# Mutating a minibinder against a bacterial signalling protein

Our target was a hybrid signal transduction histidine kinase and diguanylate cyclase/phosphodiesterase from Alcanivoracaceae, possibly just one domain of it.

Target sequence: MSRQEAVDLAVIQELKEVMGADFPRLVVSFVKDGEQRLRAIQGGLVAADVEVVRQQAHSFKGSSGNLGAVRVSALCLEMESAARDGDLAVAASLFDPLREAFESARMRLESL

Starting binder: MKVEELEEIIREIIKEKRHDFEGNEELFFLYIFRIVYIEILKNLDEKERIELLKELFEIFKEIIQ

Predicted starting complex, target first:
């Protein structure tokens, strides 16, 4: 079994069973929120605004963690910590991996 | 756990946290789901857990409405 699953399938299967026909709306909402967070993080990095980066990474960590998108959440934690420390270079280095992890989670969620 | 106890818990969470999720009811349910699943229902039998979470979702929809 892969330890690099884009989302925790056990969590997702229970969410699908619980929410039924409403589950696709959760996926749409998560994807829209994630895209908005990534745009805000990128804007914060360009503006050298560590507080925007920290705040957005913190929120994205929460929503992704709740859904079981564990790599997205872990990268958000690293980015939040870097931003808290004022280390924009480290935070910026995490952006492409974070975007890639989110895309993997999105593709898995949209295929379910 | 009784459904009435679960309802009391989610009403408290909604009262305290709804403003943090204004405009995104799906992510708010996801937040409540995580808390209830992890903190309260994790060790229940899967069938019983799913039945309670379905009740939770229906209660959530009624309250948010």
């Amino acid at each position: 079994m892969s330890r690099q699953e884009a989302v925790d399938l056990a969590v997702i299967q229970e969410l699908k069973e619980v929410m039924g026909a409403d589950f696709p709306r959760l996926v749409v909402s998560f994807v829209k929120d994630g895209e908005q967070r990534l745009r805000a993080i990128q804007g914060g990095l360009v503006a050298a605004d560590v507080e925007v980066v920290r705040q957005q990474a913190h929120s994205f960590k929460g929503s992704s963690g709740n859904l079981g998108a564990v790599r997205v959440s872990a990268l958000c934690l690293e980015m939040e910590s870097a931003a808290r420390d004022g280390d924009l270079a480290v935070a910026a280095s995490l952006f492409d991996p974070l975007r890639e992890a989110f895309e993997s989670a999105r593709m898995r969620l949209e295929s379910l | 756990m009784k459904v009435e106890e679960l309802e009391e818990i989610i009403r408290e969470i909604i009262k305290e946290k709804r403003h943090d999720f204004e405009g995104n009811e799906e992510l708010f349910f996801l937040y409540i789901f995580r808390i209830v699943y992890i903190e309260i229902l994790k060790n229940l039998d899967e069938k019983e857990r799913i039945e309670l979470l379905k009740e939770l979702f229906e209660i959530f929809k009624e309250i948010i409405q």

Every structure and change in binding you will meet here was predicted by computer, not measured.

## E26→D, F29→M, L30→F

We begin on the binder's second helix. E26 formed a salt bridge with target R25, F29 lay against target V18 and M19, and L30 nestled among target L15, L26, N66 and L67. The calculation strongly disfavored this mutant. No reliable pose emerged, so we could not tell which mutation hurt.

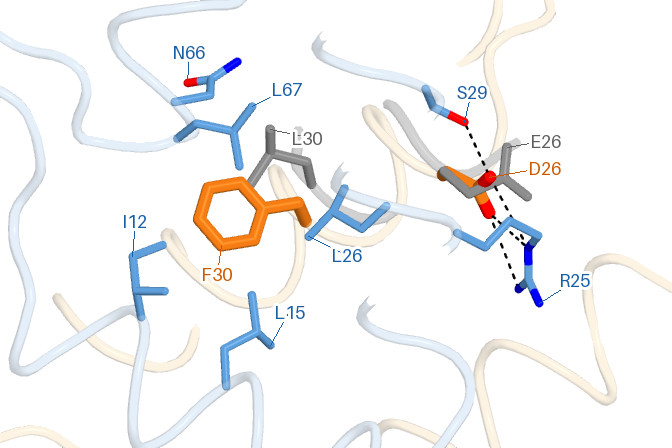
L30→F and E26→D near target L15, R25, L26 and N66, with old side chains gray, new ones orange and target residues blue. Only one of the repeated predictions is pictured each time, with dashes for its possible hydrogen bonds; the text goes by what most predictions agree on, which may be fewer bonds.

## L27→A, F33→Y, R34→Y

In the starting binder, L27 touched target F30 and D33, F33 touched target L15, and R34 met target N66. Computed binding fell sharply. Both tyrosines made contact, Y33 hydrogen bonding to target E14, but alanine lost the leucine's partners. That missing packing may have outweighed the new bond.

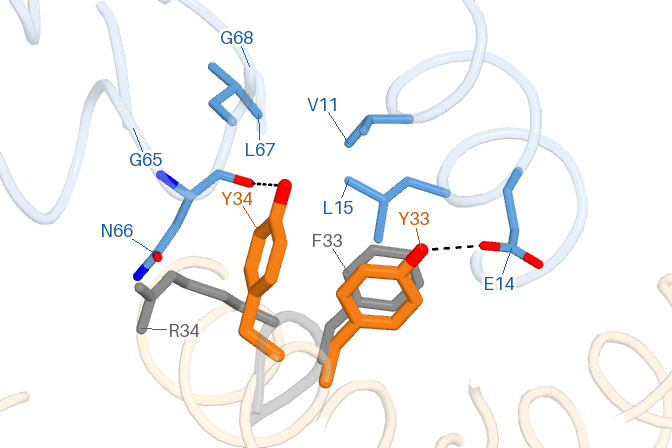
F33→Y and R34→Y beside target E14, L15 and N66.

## L30→M, Y31→T, L53→W

Besides L30 in its hollow, this mutant changed Y31, which grazed target N66, and L53, which rested on target V18 from the third helix. Computed binding went far down. Yet methionine kept the leucine's partners, threonine hydrogen bonded to N66, and tryptophan still met V18. The contacts left this loss unexplained.

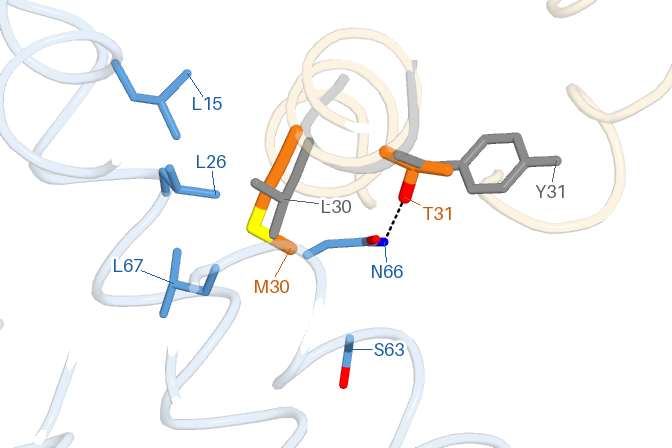
L30→M and Y31→T with target L15, L26, N66 and L67.

## L53→I, F57→W, K61→R

Now follow the binder's third helix: L53 touched target V18, F57 covered target V18, M19 and D22, and K61 paired with D22. This combination was heavily disfavored by the calculation. Arginine found no lasting partner, and binder F29 and L30 each lost a hydrophobic contact. Perhaps the reshaped side chains unsettled the neighboring helix's fit.

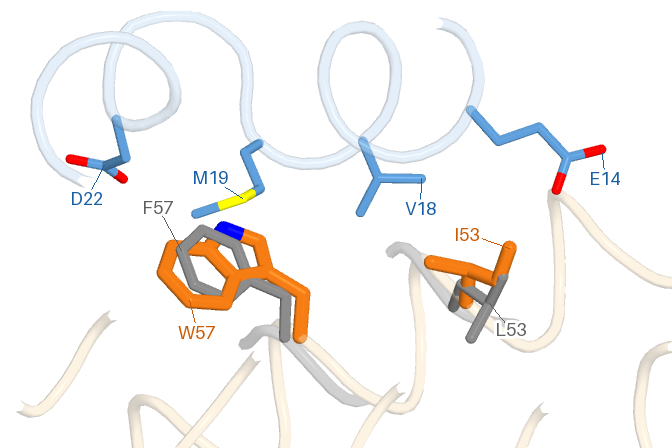
F57→W and L53→I against target E14, V18, M19 and D22.

## E26→H, L30→R, K54→G

Binder E26 held target R25 and S29, L30 filled its hollow, and K54 formed a salt bridge with target E17. Computed binding plunged. The binder docked differently, with histidine at target N66, arginine at target E14 and glycine touching nothing steadily. A charge was probably unwelcome in the leucine's largely oily site.

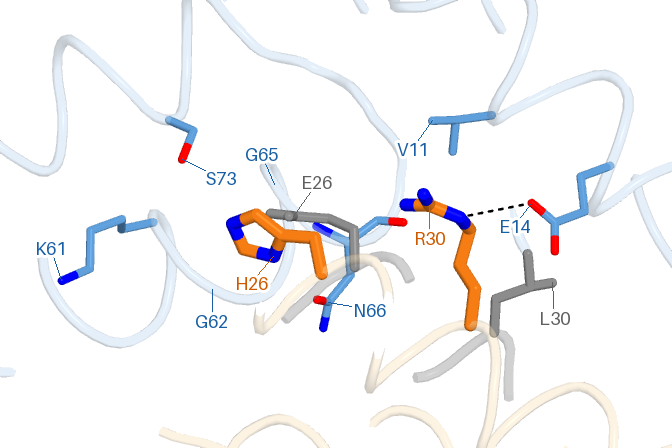
E26→H and L30→R near target V11, E14 and N66, with the old binder laid onto the new pose.

## F29→S, L53→Q, F57→V

All three original binder residues leaned on target V18, and the phenylalanines also covered M19. The calculation came out strongly against the mutant and gave no trustworthy pose. Smaller or more polar side chains presumably left that hydrophobic patch poorly covered.

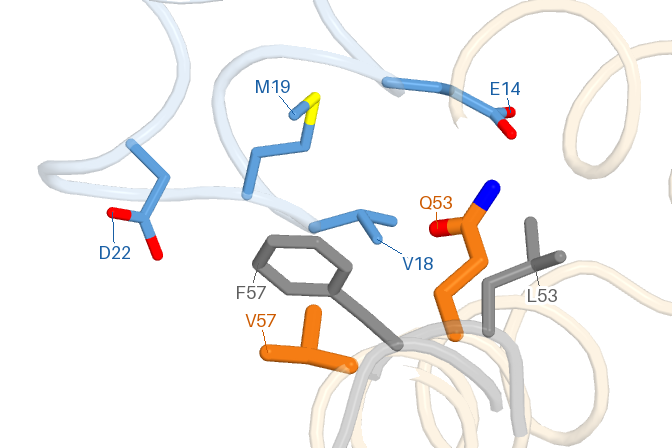
F57→V and L53→Q near target V18, M19 and D22, with the mutant laid onto the earlier pose.

## L30→G, K54→I, F57→A

Here binder L30 contacted target L15 and L26, K54 paired with target E17, and F57 spanned target V18 to D22. Computed binding dropped steeply. With no dependable pose, we could only suspect the loss of packing and glycine's tendency to loosen helices.

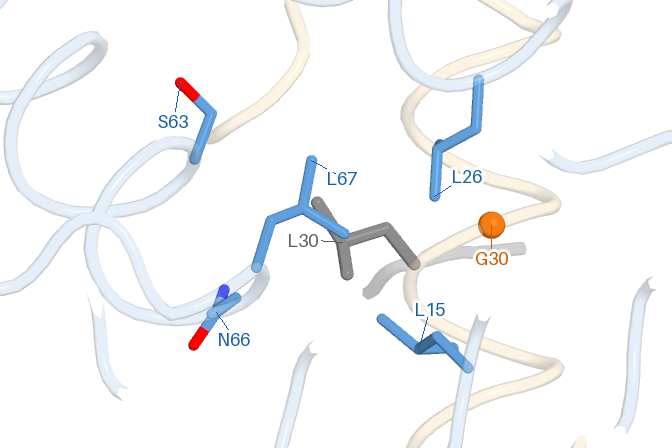
L30→G by target L15, L26, N66 and L67.

## L27→F, R34→L, K61→R

These binder sites were widely spaced: L27 against target F30, R34 against target N66, and K61 against target D22. The mutant was disfavored by a wide margin. Its predicted placement was too uncertain to reveal why, and the starting binder remained the running best.

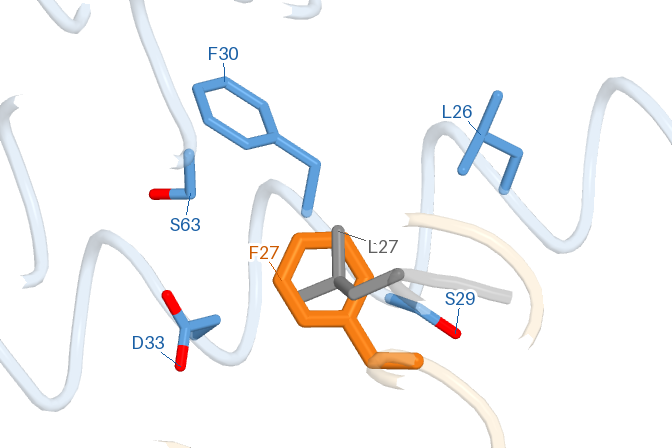
L27→F near target S29, F30 and D33.

## L30→A, E46→R, F57→Y

Binder L30 sat among target L15, L26, N66 and L67, E46 faced the like charge of target E14, and F57 reached target D22. Computed binding went up, and all three mutations entered the running best.

Arginine replaced a likely repulsion with salt bridges to target E14 and E17, while tyrosine's hydroxyl hydrogen bonded to D22. Alanine only skimmed the hollow, but binder E26, L27 and F29 gained contacts, perhaps because the helix settled closer. We could not divide the credit.

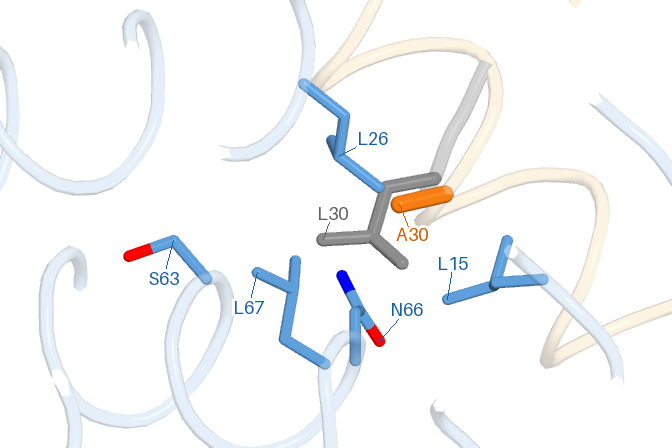
L30→A facing target L15, L26, N66 and L67.

## E26→Q, R34→F, I50→K

In the new running best, E26 hydrogen bonded to target S29, R34 touched target N66, and I50 lay across target E14 and E17. Computed binding went down a long way. Glutamine lost the S29 bond, phenylalanine reached target V11, and lysine hardly met E17. Binder K54 and K61 also lost contacts, suggesting a loosened third helix.

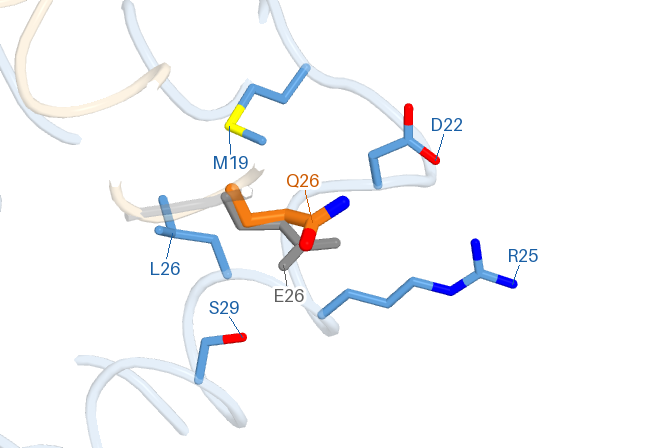
E26→Q among target M19, R25, L26 and S29.

## A30→S, F33→V, K61→N

Binder A30 skimmed its hollow, F33 covered target E14 and L15, and K61 paired with target D22. The calculation disfavored this mutant. Serine sat much as alanine had, but valine kept only L15 and asparagine had no steady partner. The shorter side chains probably lacked reach.

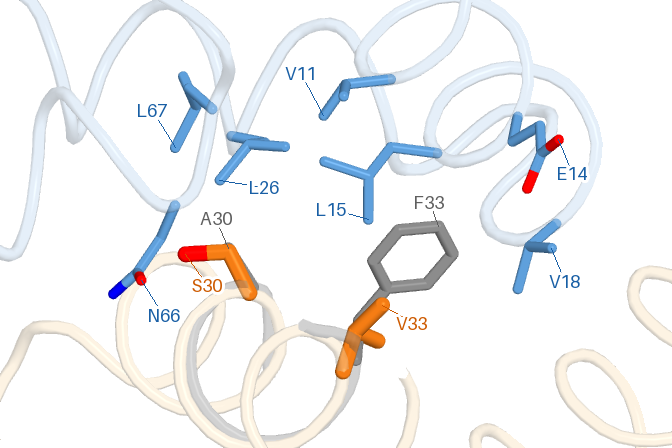
F33→V and A30→S near target E14, L15, L26 and N66.

## A30→N, F33→Q, K61→I

The same binder positions changed again, starting from the same contacts with the hollow, E14, L15 and D22. This time computed binding fell heavily. Asparagine only brushed target L26, glutamine shifted to target M19, and isoleucine made no lasting contact. Polar amides were likely poor partners for the hydrophobic surface around L15.

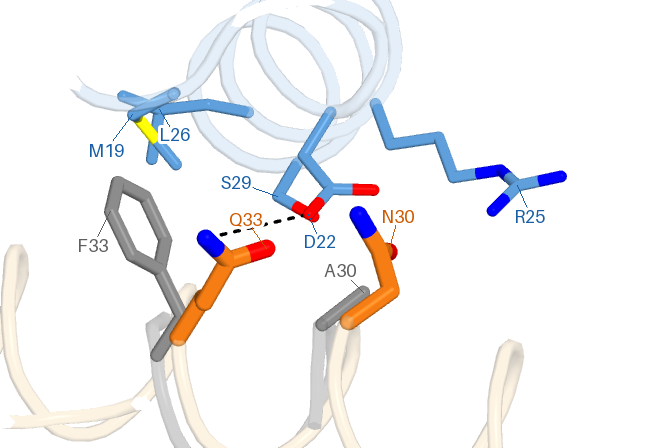
A30→N and F33→Q near target M19 and L26, with the old binder laid onto the new pose.

## N24→D, L27→V, Y57→W

Binder N24, in a loop, grazed target S29; L27 touched target S29, F30 and D33; and Y57 hydrogen bonded to target D22. The calculation strongly disfavored the trio. Aspartate bonded to S29 in place of binder E26, and tryptophan kept the D22 bond. Valine, however, met only target L26, so lost packing was again a suspect.

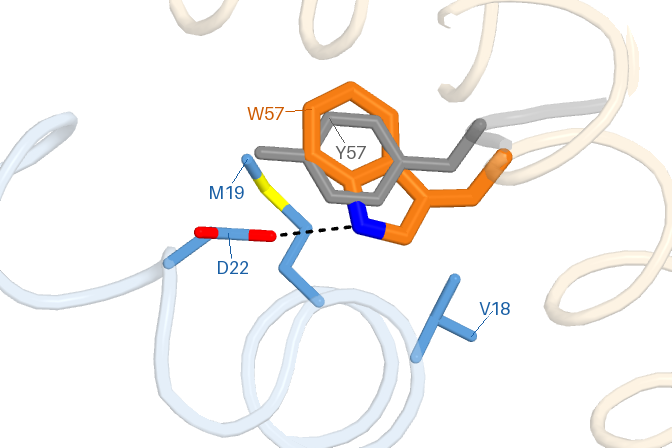
Y57→W over target V18, M19 and D22.

## Y37→R, I38→E, I50→V

Binder Y37 just reached target E14, I38 had no steady partner, and I50 rested on target E14 and E17. This mutant was favored by the calculation and became the running best, with all three mutations retained.

Arginine lay along target V11 and formed a salt bridge with E14. Glutamate merely brushed V11, valine kept E14, and binder R34 gained a hydrogen bond to the backbone of target N66. Another positive charge beside an acidic helix was a plausible explanation, though it was never tested alone.

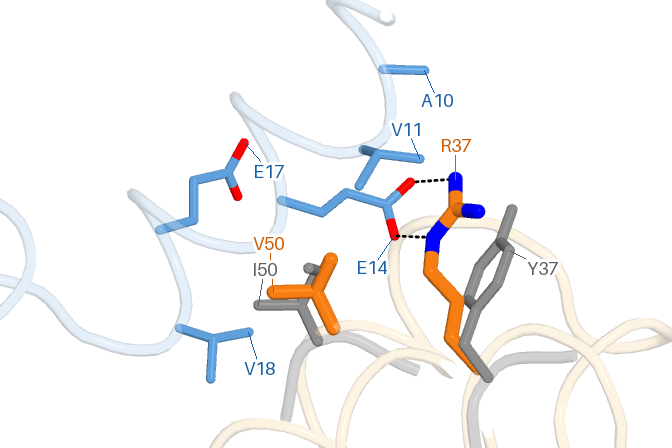
I50→V and Y37→R by target V11, E14 and E17.

## L27→H, Y31→F, R46→N

In that design, L27 touched target S29, F30 and D33, Y31 leaned on target N66, and R46 bridged target E14 and E17. Down went computed binding. Histidine and phenylalanine preserved the old contacts, but asparagine gave up both salt bridges, which seemed the likeliest cost.

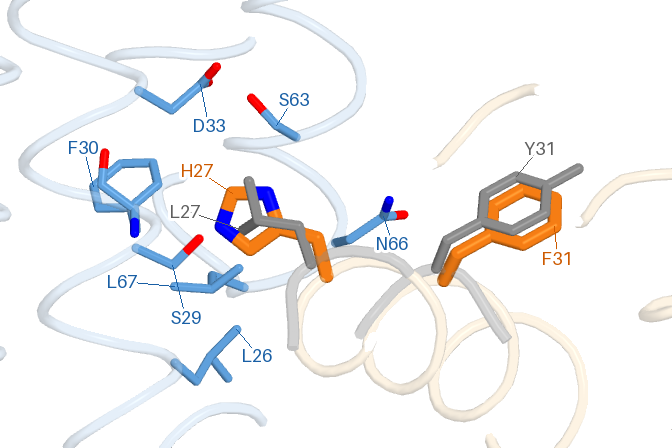
L27→H and Y31→F near target F30, D33 and N66.

## E25→P, E26→F, Y31→H

Binder E25 had no regular partner, E26 held target R25 and S29, and Y31 touched target N66. Computed binding stayed about level, and the running best stood. Proline remained off the interface, histidine hydrogen bonded to N66, and phenylalanine spread over target M19, D22, R25 and L26. That packing may have offset the salt bridges lost at binder positions 26 and 61.

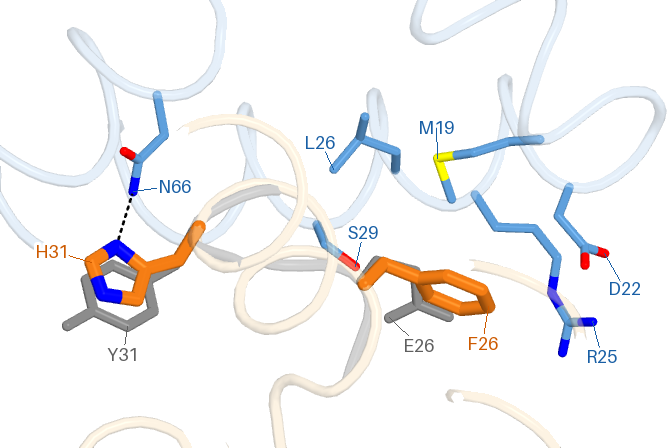
E26→F and Y31→H with target M19, R25, L26 and N66.

## N24→H, Y31→F, E38→Q

Binder N24 and E38 lightly touched target S29 and V11 respectively, while Y31 rested on target N66. The calculation was essentially indifferent, so none of these was kept. Histidine and glutamine made no steady contact, and phenylalanine still met N66. Apparently neither those light contacts nor the tyrosine's hydroxyl mattered much.

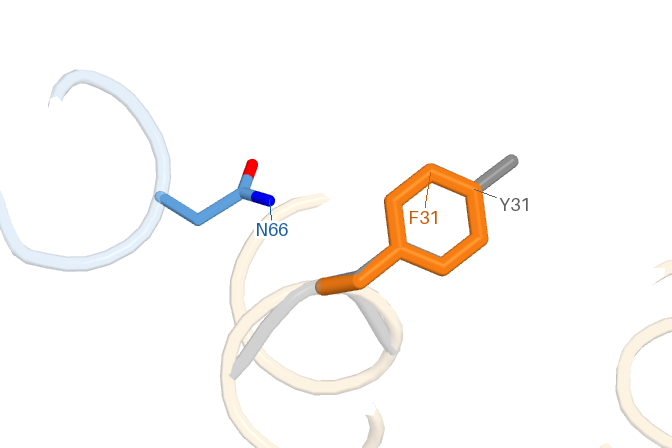
Y31→F beside target N66.

## R34→T, Y57→M, K61→D

Binder R34 hydrogen bonded to the backbone of target G65 and N66, while Y57 and K61 both engaged target D22. Computed binding declined. Threonine held only N66, methionine kept the packing without the hydrogen bond, and aspartate put a negative charge beside D22. Trading attraction for repulsion there probably contributed.

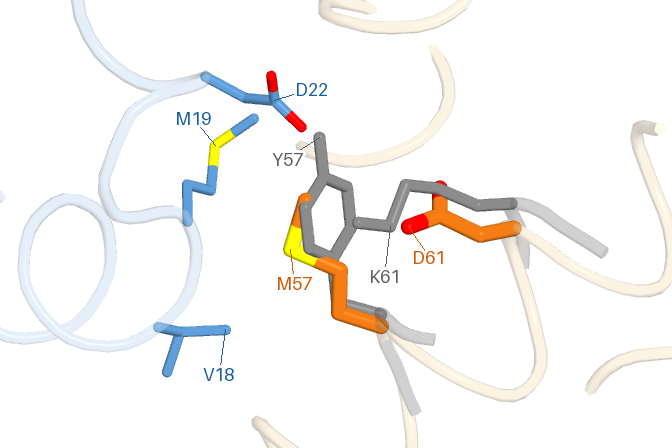
Y57→M and K61→D near target V18, M19 and D22.

## E26→K, F29→L, F33→Y

Binder E26 paired with target R25, F29 spanned target L15, V18 and M19, and F33 covered target E14 and L15. The mutant was disfavored by the calculation. Lysine faced R25's like charge, and leucine retained only M19. Tyrosine hydrogen bonded to E14, but binder R46 lost its salt bridge there. Repulsion and thinner packing may both have counted.

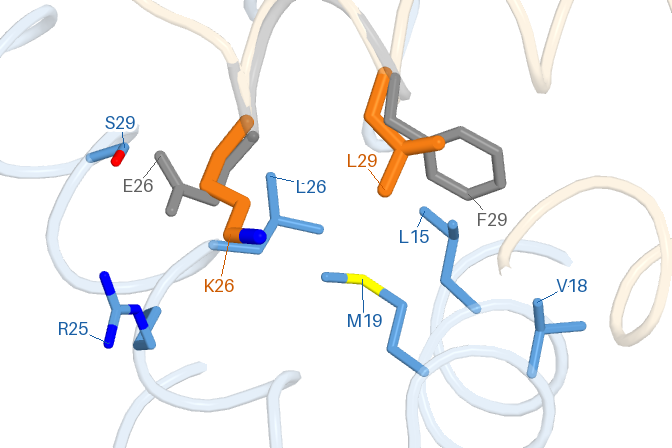
E26→K and F29→L near target L15, V18, M19 and R25.

## What this target wants

The overall best carried L30→A, Y37→R, I38→E, E46→R, I50→V and F57→Y. Its interface was confidently predicted, and its computed binding exceeded that of the starting binder.

Final binder: MKVEELEEIIREIIKEKRHDFEGNEELFFAYIFRIVREEILKNLDRKERVELLKELYEIFKEIIQ

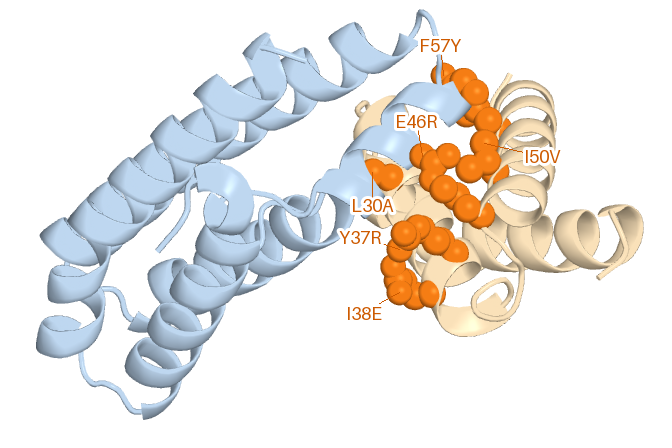
The final complex, with the target pale blue, the binder pale orange and side chains differing from the start as orange spheres.

So what should you take home? Mutations always came in groups, so treat single positions as inferences. The predictions favored hydrophobic cover for target L15, V18 and M19, supplied by binder F29, F33 and L53, with L27 against target F30. Every mutant that changed one of those four fared worse. At binder position 30, the best design had a small, nonpolar alanine.

Around that core, the predictions favored positive charge facing the target's acids: binder R37, R46 and R49 at E14, R46 also at E17, and K61 near D22. Binder Y57 combined packing with a hydrogen bond to D22, R34 reached the target backbone at G65 and N66, and K54 rested on target V18. Binder position 26 accepted glutamate or, in one combination, phenylalanine; position 31 accepted other aromatic rings, and 24, 25 and 38 seemed forgiving.

The predictions argued against polar or smaller replacements for the core phenylalanines, bulky or charged residues at binder position 30, and like charges facing target E14, D22 or R25.